Biochemist: This site on a bacterial DUF72 domain-containing protein is rich in arginine, lysine and histidine, mixed with aromatic rings and a few acids. How does a 93-residue minibinder meet a surface where burying any charged group costs favorable contact with water?

The target is: MEKKEGRLFLGTSGYSYSHWRGNFYPLELERDKWLSFYAQEFNAVELNVTFYRLPRPSTWKKWRELTPPAFAFAVKGHQNITHRKRLREVEEELDRFLTNASLLGEKLHLILWQLPPGARAEEEHLESFCRLLKGHPVASACRHAFEFRHPSWFREEIYALLRRFNFALCWADAPRWPRAEEVTADFVYLRFHGHERLYASCYPTEILDRWAQVIRQQLDAGRDVYAFFNNDAAGYAVANARELQELVKALNPPGG

The starting binder is: SLLEEVDKNADEYAVLIFESIDKESLEYALKYGIEKEGLNDLAYEEAAKIIKKHGLDPDKIDSKIQEDIVMILIKAFMKLFKKERKKWKKKNK

Predicted structure:
Amino acid sequence: MEKKEGRLFLGTSGYSYSHWRGNFYPLELERDKWLSFYAQEFNAVELNVTFYRLPRPSTWKKWRELTPPAFAFAVKGHQNITHRKRLREVEEELDRFLTNASLLGEKLHLILWQLPPGARAEEEHLESFCRLLKGHPVASACRHAFEFRHPSWFREEIYALLRRFNFALCWADAPRWPRAEEVTADFVYLRFHGHERLYASCYPTEILDRWAQVIRQQLDAGRDVYAFFNNDAAGYAVANARELQELVKALNPPGG
Amino acid sequence: SLLEEVDKNADEYAVLIFESIDKESLEYALKYGIEKEGLNDLAYEEAAKIIKKHGLDPDKIDSKIQEDIVMILIKAFMKLFKKERKKWKKKNK
């Protein structure tokens, strides 16, 4: 029996935060050194600035240059695609976004498509978008995850659709959001938005331990896991990411 | 039009969003900054209320109109938040 465990890609949503100075980043560390410093601690980051604007090509090239060869970027899709157009008639926007993101090369691991709370399930439009991704040379070479915020998306027809394309349903941990821990791809994508308070609460060790066990199970099943903390109002994301990383490591088999 | 009404009253709607944040979360945001994804969610919630108040269905409205409302609300909220954060910082050091 072939036993090949998945890889863990763990970090934060974003890395460029001034309030991390004196805690995560040394005070004297210049901002243009932050990503390389971050990459010493974590093997992945969820780029979130890409939701708000399309970075210049030089920025994508710098991200690639400043990170180790095995570093993984998860890229949040631009809001015009997911929010303004709700995945409809986005061929031009998608091509522009993907052409720029391709500058990350092999470090472009996946794209997160987060849909707003106002977007009800439109299965036919989701399927058309998934076909666009499979037909695009950049998109077909990377992974895709979908985060839904409206309850209507959380039904078997949607899970079956995502499974047909090997696209992940994002497991979003947040107070009172609709959620399902459905495995729809050969990888899992997790986002931690806060345990008690949305975006602003620290994850207690007990909760992180439960997530570490869930992550270990997915890795043992041969699925890669991408996990990103998005609860950073007071710097909790880095501390929680470090702790979860150690908790998962403690569950590894001895001698590897 | 709906967009003109929202733009005209944007500051008032921003106050409603600000007041909807629970005290503990607000204190964290005033001290450390507001998380952008969370602000988006609050703006969508308020946009839905505005749409309903005008006799429209938030689930059926043109998504471009909804997105424009959300952007107006976010802009007004950030203006208000910046002022409130300055006040908070003076009181707390």
């Amino acid at each position: 029996m072939e036993k090949k465990e998945g890889r863990l890609f763990l970090g934060t949503s974003g890395y460029s935060y001034s309030h991390w100075r004196g805690n995560f980043y040394p005070l004297e560390l210049e901002r243009d050194k932050w990503l390389s410093f971050y990459a010493q601690e974590f093997n992945a980051v969820e780029l979130n600035v890409t939701f708000y604007r399309l970075p210049r090509p030089s920025t994508w090239k710098k991200w690639r240059e400043l990170t180790p060869p095995a570093f993984a970027f998860a890229v949040k899709g631009h809001q015009n695609i997911t929010h303004r157009k709700r995945l409809r008639e986005v061929e031009e926007e998608l091509d522009r976004f993907l052409t720029n993101a391709s500058l990350l090369g092999e470090k472009l691991h996946l794209i997160l498509w987060q849909l707003p709370p106002g977007a009800r399930a439109e299965e036919e439009h989701l399927e058309s978008f998934c076909r666009l991704l499979k037909g695009h040379p950049v998109a077909s070479a990377c992974r895709h995850a979908f985060e839904f915020r409206h309850p209507s998306w959380f039904r078997e027809e949607i899970y079956a659709l995502l499974r047909r394309f090997n696209f992940a349903l994002c497991w979003a941990d947040a107070p009172r959001w609709p959620r399902a821990e459905e495995v729809t791809a050969d990888f899992v994508y997790l986002r931690f938005h806060g345990h008690e308070r949305l975006y602003a609460s620290c994850y207690p060790t007990e909760i992180l331990d439960r997530w570490a066990q869930v992550i270990r199970q997915q890795l043992d099943a041969g699925r890669d896991v991408y996990a990103f903390f998005n609860n950073d109002a007071a710097g909790y994301a880095v501390a929680n990411a470090r702790e979860l990383q150690e908790l998962v490591k403690a569950l590894n088999p001895p001698g590897g | 039009s709906l967009l003109e009404e929202v733009d005209k009253n944007a500051d008032e709607y921003a106050v409603l969003i600000f007041e909807s944040i629970d005290k503990e979360s607000l204190e964290y945001a005033l001290k450390y900054g507001i998380e952008k994804e969370g602000l988006n969610d609050l703006a969508y919630e308020e946009a839905a209320k505005i749409i309903k108040k005008h006799g429209l269905d938030p689930d059926k409205i043109d998504s471009k109109i909804q997105e424009d409302i959300v952007m107006i609300l976010i802009k007004a909220f950030m203006k208000l938040f910046k002022k409130e954060r300055k006040k908070w910082k003076k009181k707390n050091k």

Structural biologist: We can compare each mutant with the parent, meaning the best design so far. All structures and binding effects here are computed predictions, with no experimental measurements behind them.

Biochemist: If we swap in K36Y in the binder's helix 3 and D59H in a loop, does it hold the target any differently?

Structural biologist: The starting binder has no reliable placement on the target, so its residues have no assignable partners. The mutant is predicted to lose hold. Its placement is also uncertain, and the two effects cannot be separated.

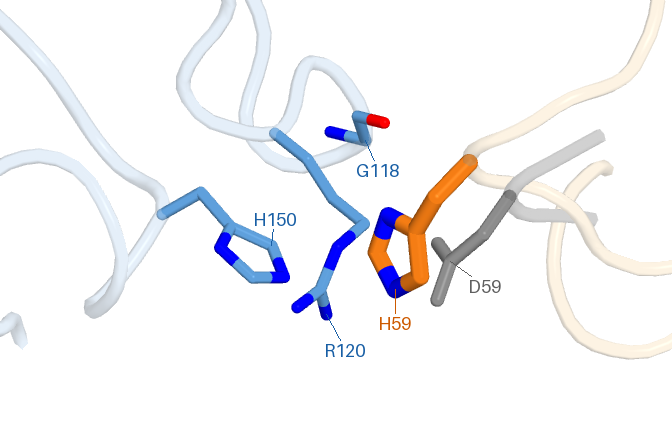
Binder replacement D59H, with the old side chain gray, the new one orange, and target G118, R120 and H150 blue. Throughout, dashed lines are the polar contacts of just the one model drawn; the text counts only contacts that most of the models share.

Biochemist: Is S63Q, in helix 4, going to bind worse?

Structural biologist: Yes, the prediction is worse. Glutamine is longer than serine, but neither has dependable contacts to explain the difference.

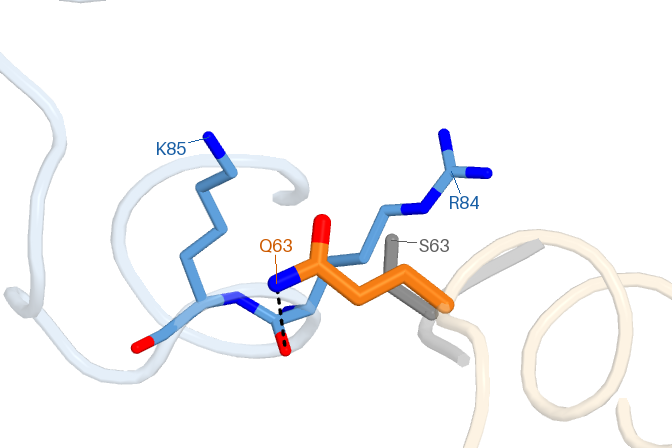
S63Q with target R84 and K85, the old binder superimposed on the new pose.

Biochemist: Do Y44R in helix 3 and E67D in helix 4 make the binder stickier?

Structural biologist: No, it is modelled as less sticky. An aromatic ring gives way to a positive charge and an acid shortens, but the binding arrangement stays unresolved, as does the cause.

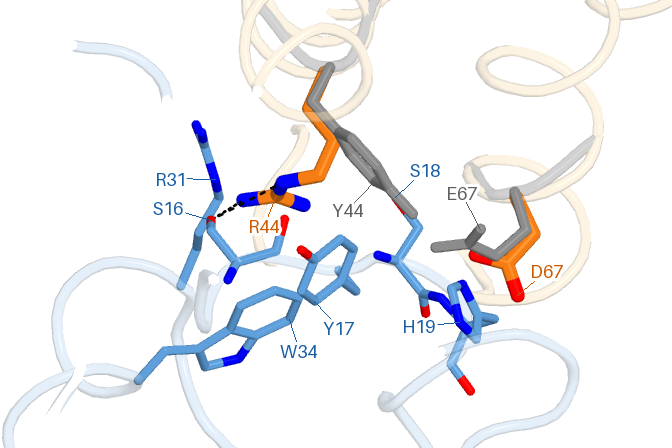
Y44R and E67D with target Y17, H19, R31 and W34, the old binder superimposed on the new pose.

Biochemist: Does E67L alone raise, lower or preserve binding?

Structural biologist: It lowers predicted binding, again without a trustworthy placement. Simply trading this acid for a hydrophobic group appears insufficient.

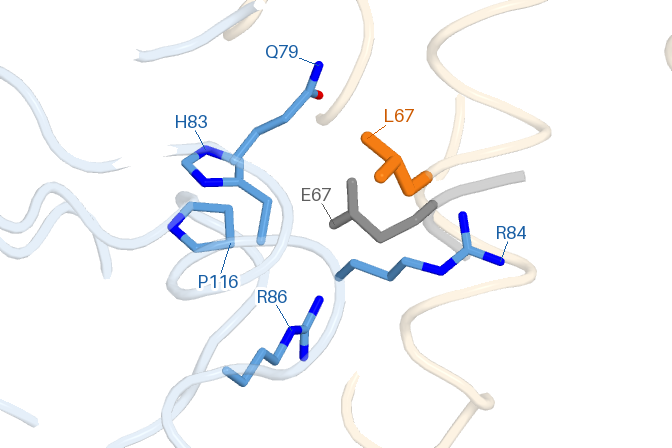
E67L with target Q79, H83, R84, R86 and P116.

Biochemist: What is the expected outcome of Y28F in helix 2 together with E67R?

Structural biologist: Probably diminished binding. One removes a hydroxyl and the other reverses a charge, but no reliable contacts show which matters. The starting binder remains the parent.

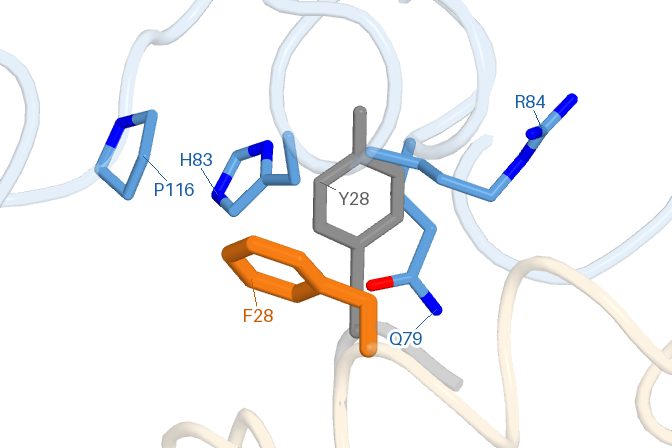
Y28F with target Q79, H83, R84 and P116, the old binder superimposed on the new pose.

Biochemist: If we swap in D59E and E67F, does the hold change?

Structural biologist: Yes, it is predicted to hold on better, and it now takes a well-defined position. Binder E59 lies against target R120, forms a salt bridge with it and hydrogen-bonds to H150. Binder F67 rests on target Q79, H83 and R84.

The longer acid may reach its partners more easily, while a flat ring may cover histidine and arginine better than leucine does. Neither replacement appears alone, so the credit belongs to the pair. Both enter the parent.

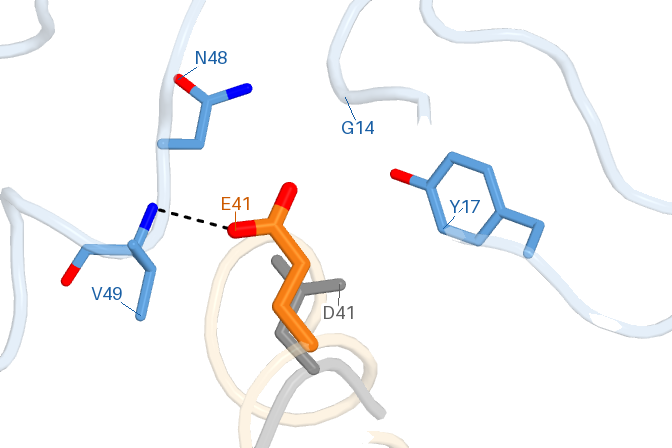
D41E with target G14, Y17, N48 and V49, the old binder superimposed on the new pose.

Biochemist: And against the starting binder, before that pair is added, does D41E in helix 3 change the hold?

Structural biologist: Yes, it is predicted to lose hold. The charge is kept and the side chain lengthens, but neither version has a dependable placement to explain the loss. The parent therefore keeps D41, alongside E59 and F67.

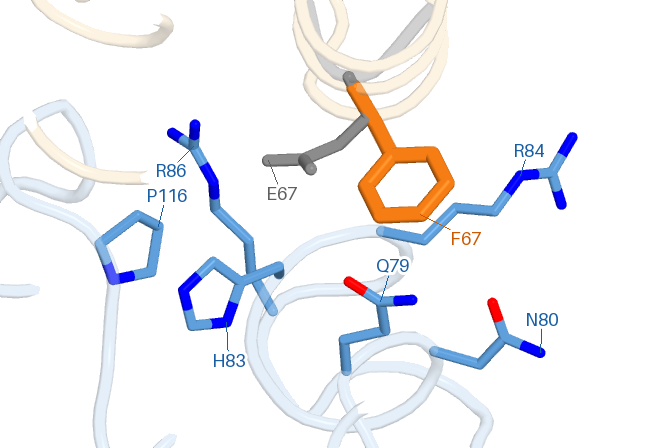
E67F with target Q79, N80, H83, R84, R86 and P116.

Biochemist: Do D41P and, in helix 4, Q66R make that parent stickier?

Structural biologist: Binder D41 forms a salt bridge with target R149 and a hydrogen bond to Y199, while binder Q66 hydrogen-bonds to target R86. The mutant is predicted to be far less sticky and has no clear placement. Proline removes the acid and may distort helix 3, and arginine may repel R86. Either could account for the loss.

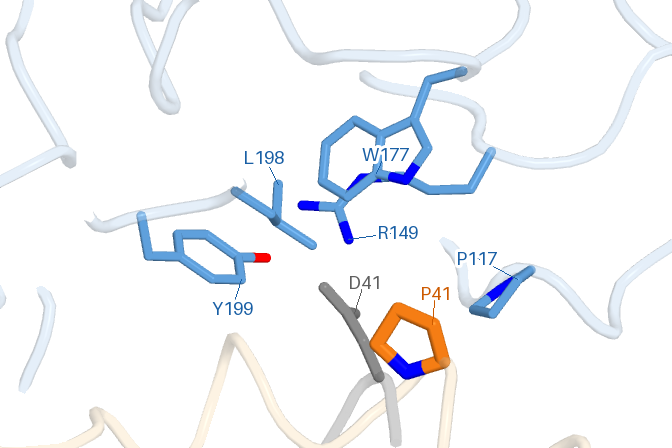
D41P with target P117, R149, W177, L198 and Y199.

Biochemist: Does Y44H with E59Q raise, lower or preserve binding?

Structural biologist: Binder Y44 sits against target H83, P116 and P117, and E59 engages target R120 and H150. The pair lowers predicted binding and leaves the arrangement uncertain. Histidine offers a smaller ring, and glutamine keeps glutamate's length without its charge, so both packing and charge pairing may suffer.

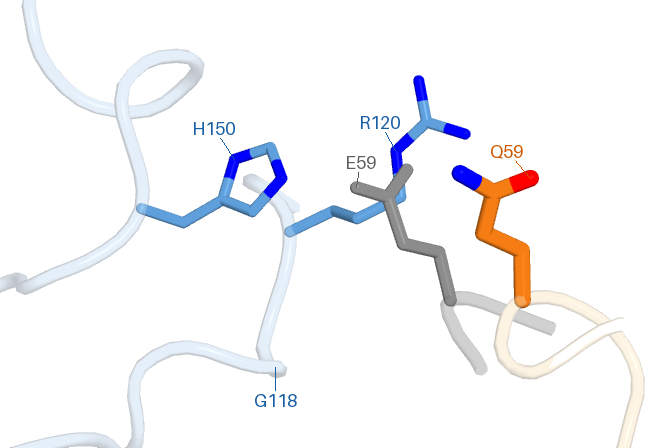
E59Q with target G118, R120 and H150, the mutant superimposed on the parent's pose.

Biochemist: What should we expect from S63Y with F67D?

Structural biologist: Binder S63 hydrogen-bonds to the backbone of target R84 and touches R86, while F67 covers target Q79, H83 and R84. Binding is expected to be greatly diminished, with no settled placement. Tyrosine may crowd the serine's space, and aspartate cannot supply a ring's packing surface, even though its charge complements the nearby arginines.

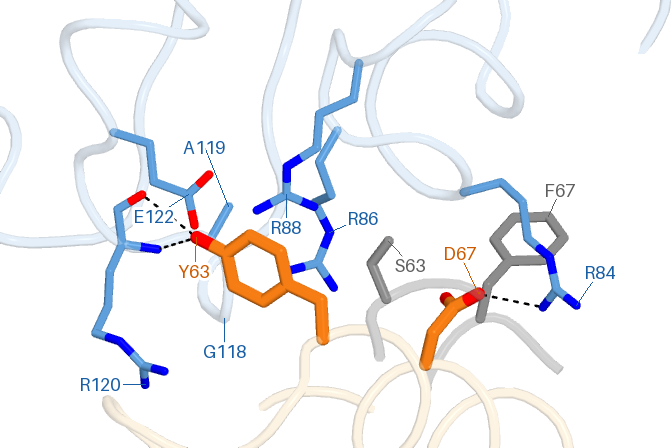
S63Y and F67D with target R84, R86, R88 and R120.

Biochemist: If we swap in Y44E and S63A, does the binder hold on differently?

Structural biologist: Those are the ring against target H83, P116 and P117 and the serine bonded to target R84's backbone. Yes, a large loss of hold is predicted, and the new contacts are unclear. Removing the ring is a plausible cause, although the missing serine hydroxyl could contribute.

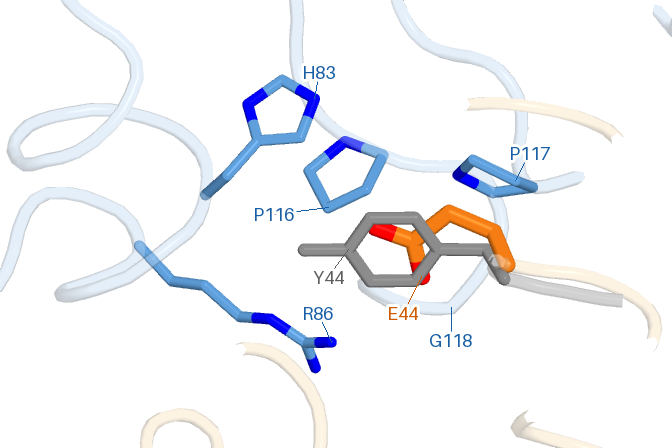
Y44E with target H83, R86, P116, P117 and G118.

Biochemist: Is G38Y, in helix 3, going to bind worse?

Structural biologist: Binder G38 only grazes target Y199. No, the mutant is predicted to bind far better. Y38 packs against Y199, although binder E24 loses its packing with target R197. The ring probably fills space that glycine leaves empty, and replacing glycine may also steady the helix. G38Y joins the parent.

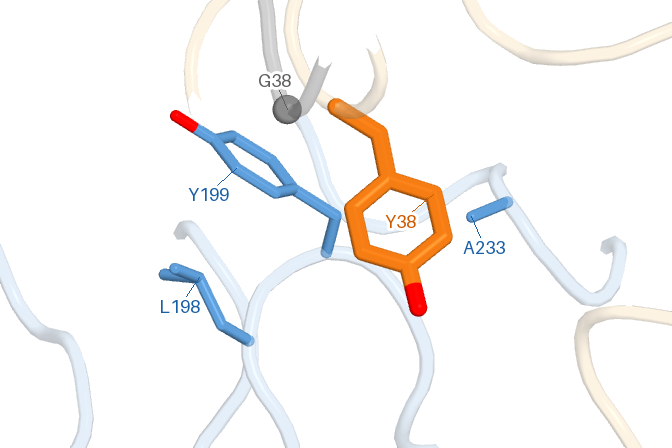
G38Y with target L198, Y199 and A233.

Biochemist: Does K36Q make it stickier?

Structural biologist: Binder K36 leans on target Y52 and makes a backbone hydrogen bond with it. No, the mutant is modelled as about equally sticky. Glutamine keeps both interactions, suggesting that they do not need lysine's charge. The parent retains K36.

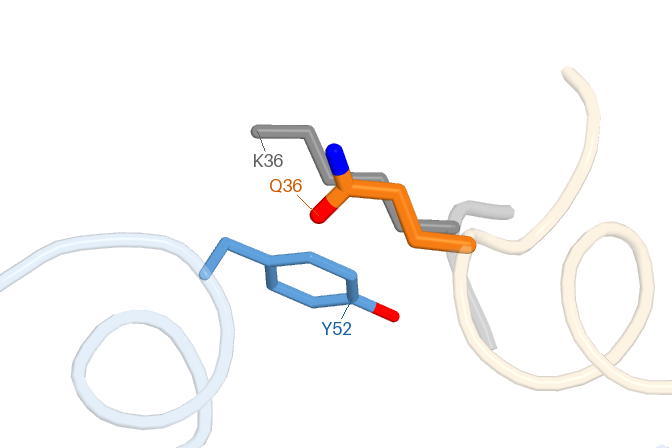
K36Q with target Y52.

Biochemist: Does Y28T, with E35N in a loop, raise, lower or preserve binding?

Structural biologist: Binder Y28 rests on target A233 and A234, while E35 makes only glancing contact with target Y199 and N230. The pair raises predicted binding. T28 touches target A200. N35 packs against target Y199 and hydrogen-bonds to D232 and to N230, including its backbone. Elsewhere, binder E24 regains target R197, and binder Y32 gains a backbone hydrogen bond with target H19.

An amide can donate hydrogen bonds, so it probably suits the neighborhood of D232 better than an acid does. The smaller threonine may let helix 2 settle differently. Their contributions are not separated, and both enter the parent.

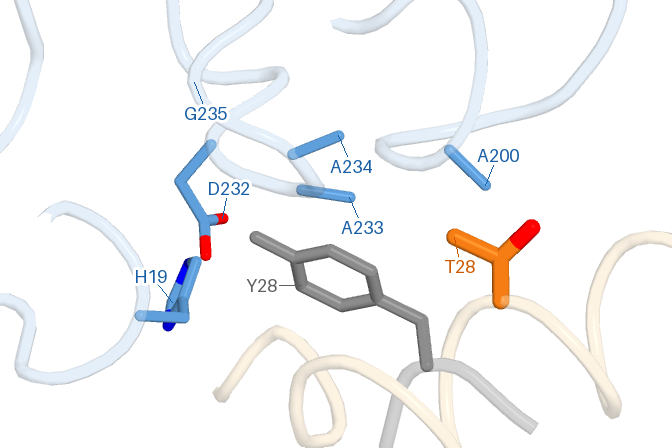
Y28T with target H19, A200, D232, A233 and A234.

Biochemist: What is the expected outcome of S63P?

Structural biologist: Binder S63 still bonds to target R84's backbone and touches R86. Predicted binding is about unchanged. Proline keeps the R86 contact but loses the hydrogen bond, so that bond may be dispensable, or proline's rigidity may compensate. The parent keeps serine.

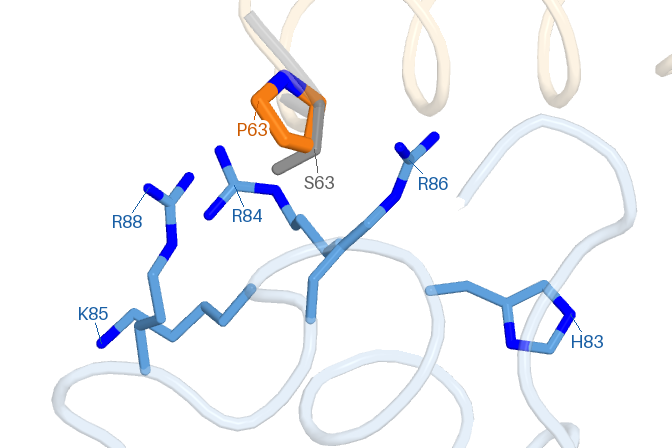
S63P with target H83, R84, K85, R86 and R88.

Biochemist: Which design ranks best overall?

Structural biologist: The one carrying Y28T, E35N, G38Y, D59E and E67F. It is predicted to bind far better than the start, with a confidently modelled interface.

Its sequence is: SLLEEVDKNADEYAVLIFESIDKESLETALKYGINKEYLNDLAYEEAAKIIKKHGLDPEKIDSKIQFDIVMILIKAFMKLFKKERKKWKKKNK

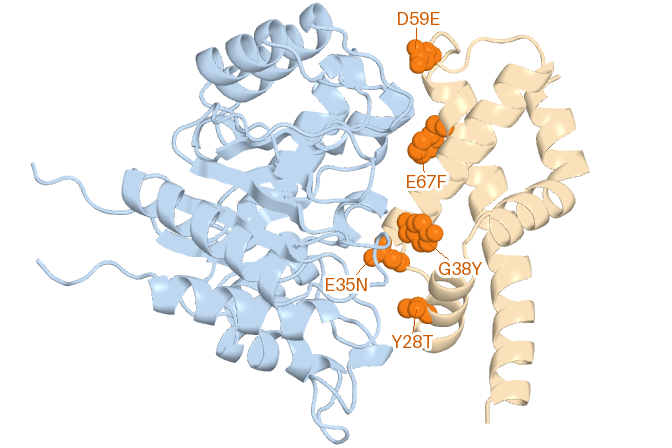
The final complex, with the target pale blue, the binder pale orange, and side chains that differ from the start as orange spheres.

Biochemist: So what does this target want from a binder?

Structural biologist: The predictions favor aromatic packing combined with well-placed acids. Binder Y38, against target L198 and Y199, has the clearest support, because its replacement is made alone. Binder Y44 covers target H83, P116 and P117, and binder F67 covers target Q79, H83 and R84, though the evidence for those rings comes from paired replacements.

Among the acids, binder D41 pairs with target R149, and E59 with target R120. Binder E37 forms salt bridges with target K76, R149 and R191, and E24 with target R197. Neither E37 nor E24 is varied, nor is binder Y32, which lies on target H19, A233 and A234, so their importance is inferred from contacts alone.

The predictions also favor a neutral amide at binder position 35 together with a small residue at 28. Position 36 accepts lysine or glutamine, and 63 accepts serine or proline.

They disfavor the mutants that put a bulky residue at 63, replace the tyrosine at 44, remove the ring at 67, neutralize 59, or combine proline at 41 with arginine at 66, although most of those effects are not isolated. Adding negative charge indiscriminately looks unhelpful even on this basic surface: both mutants that trade an interface ring for an acid are predicted to bind far worse.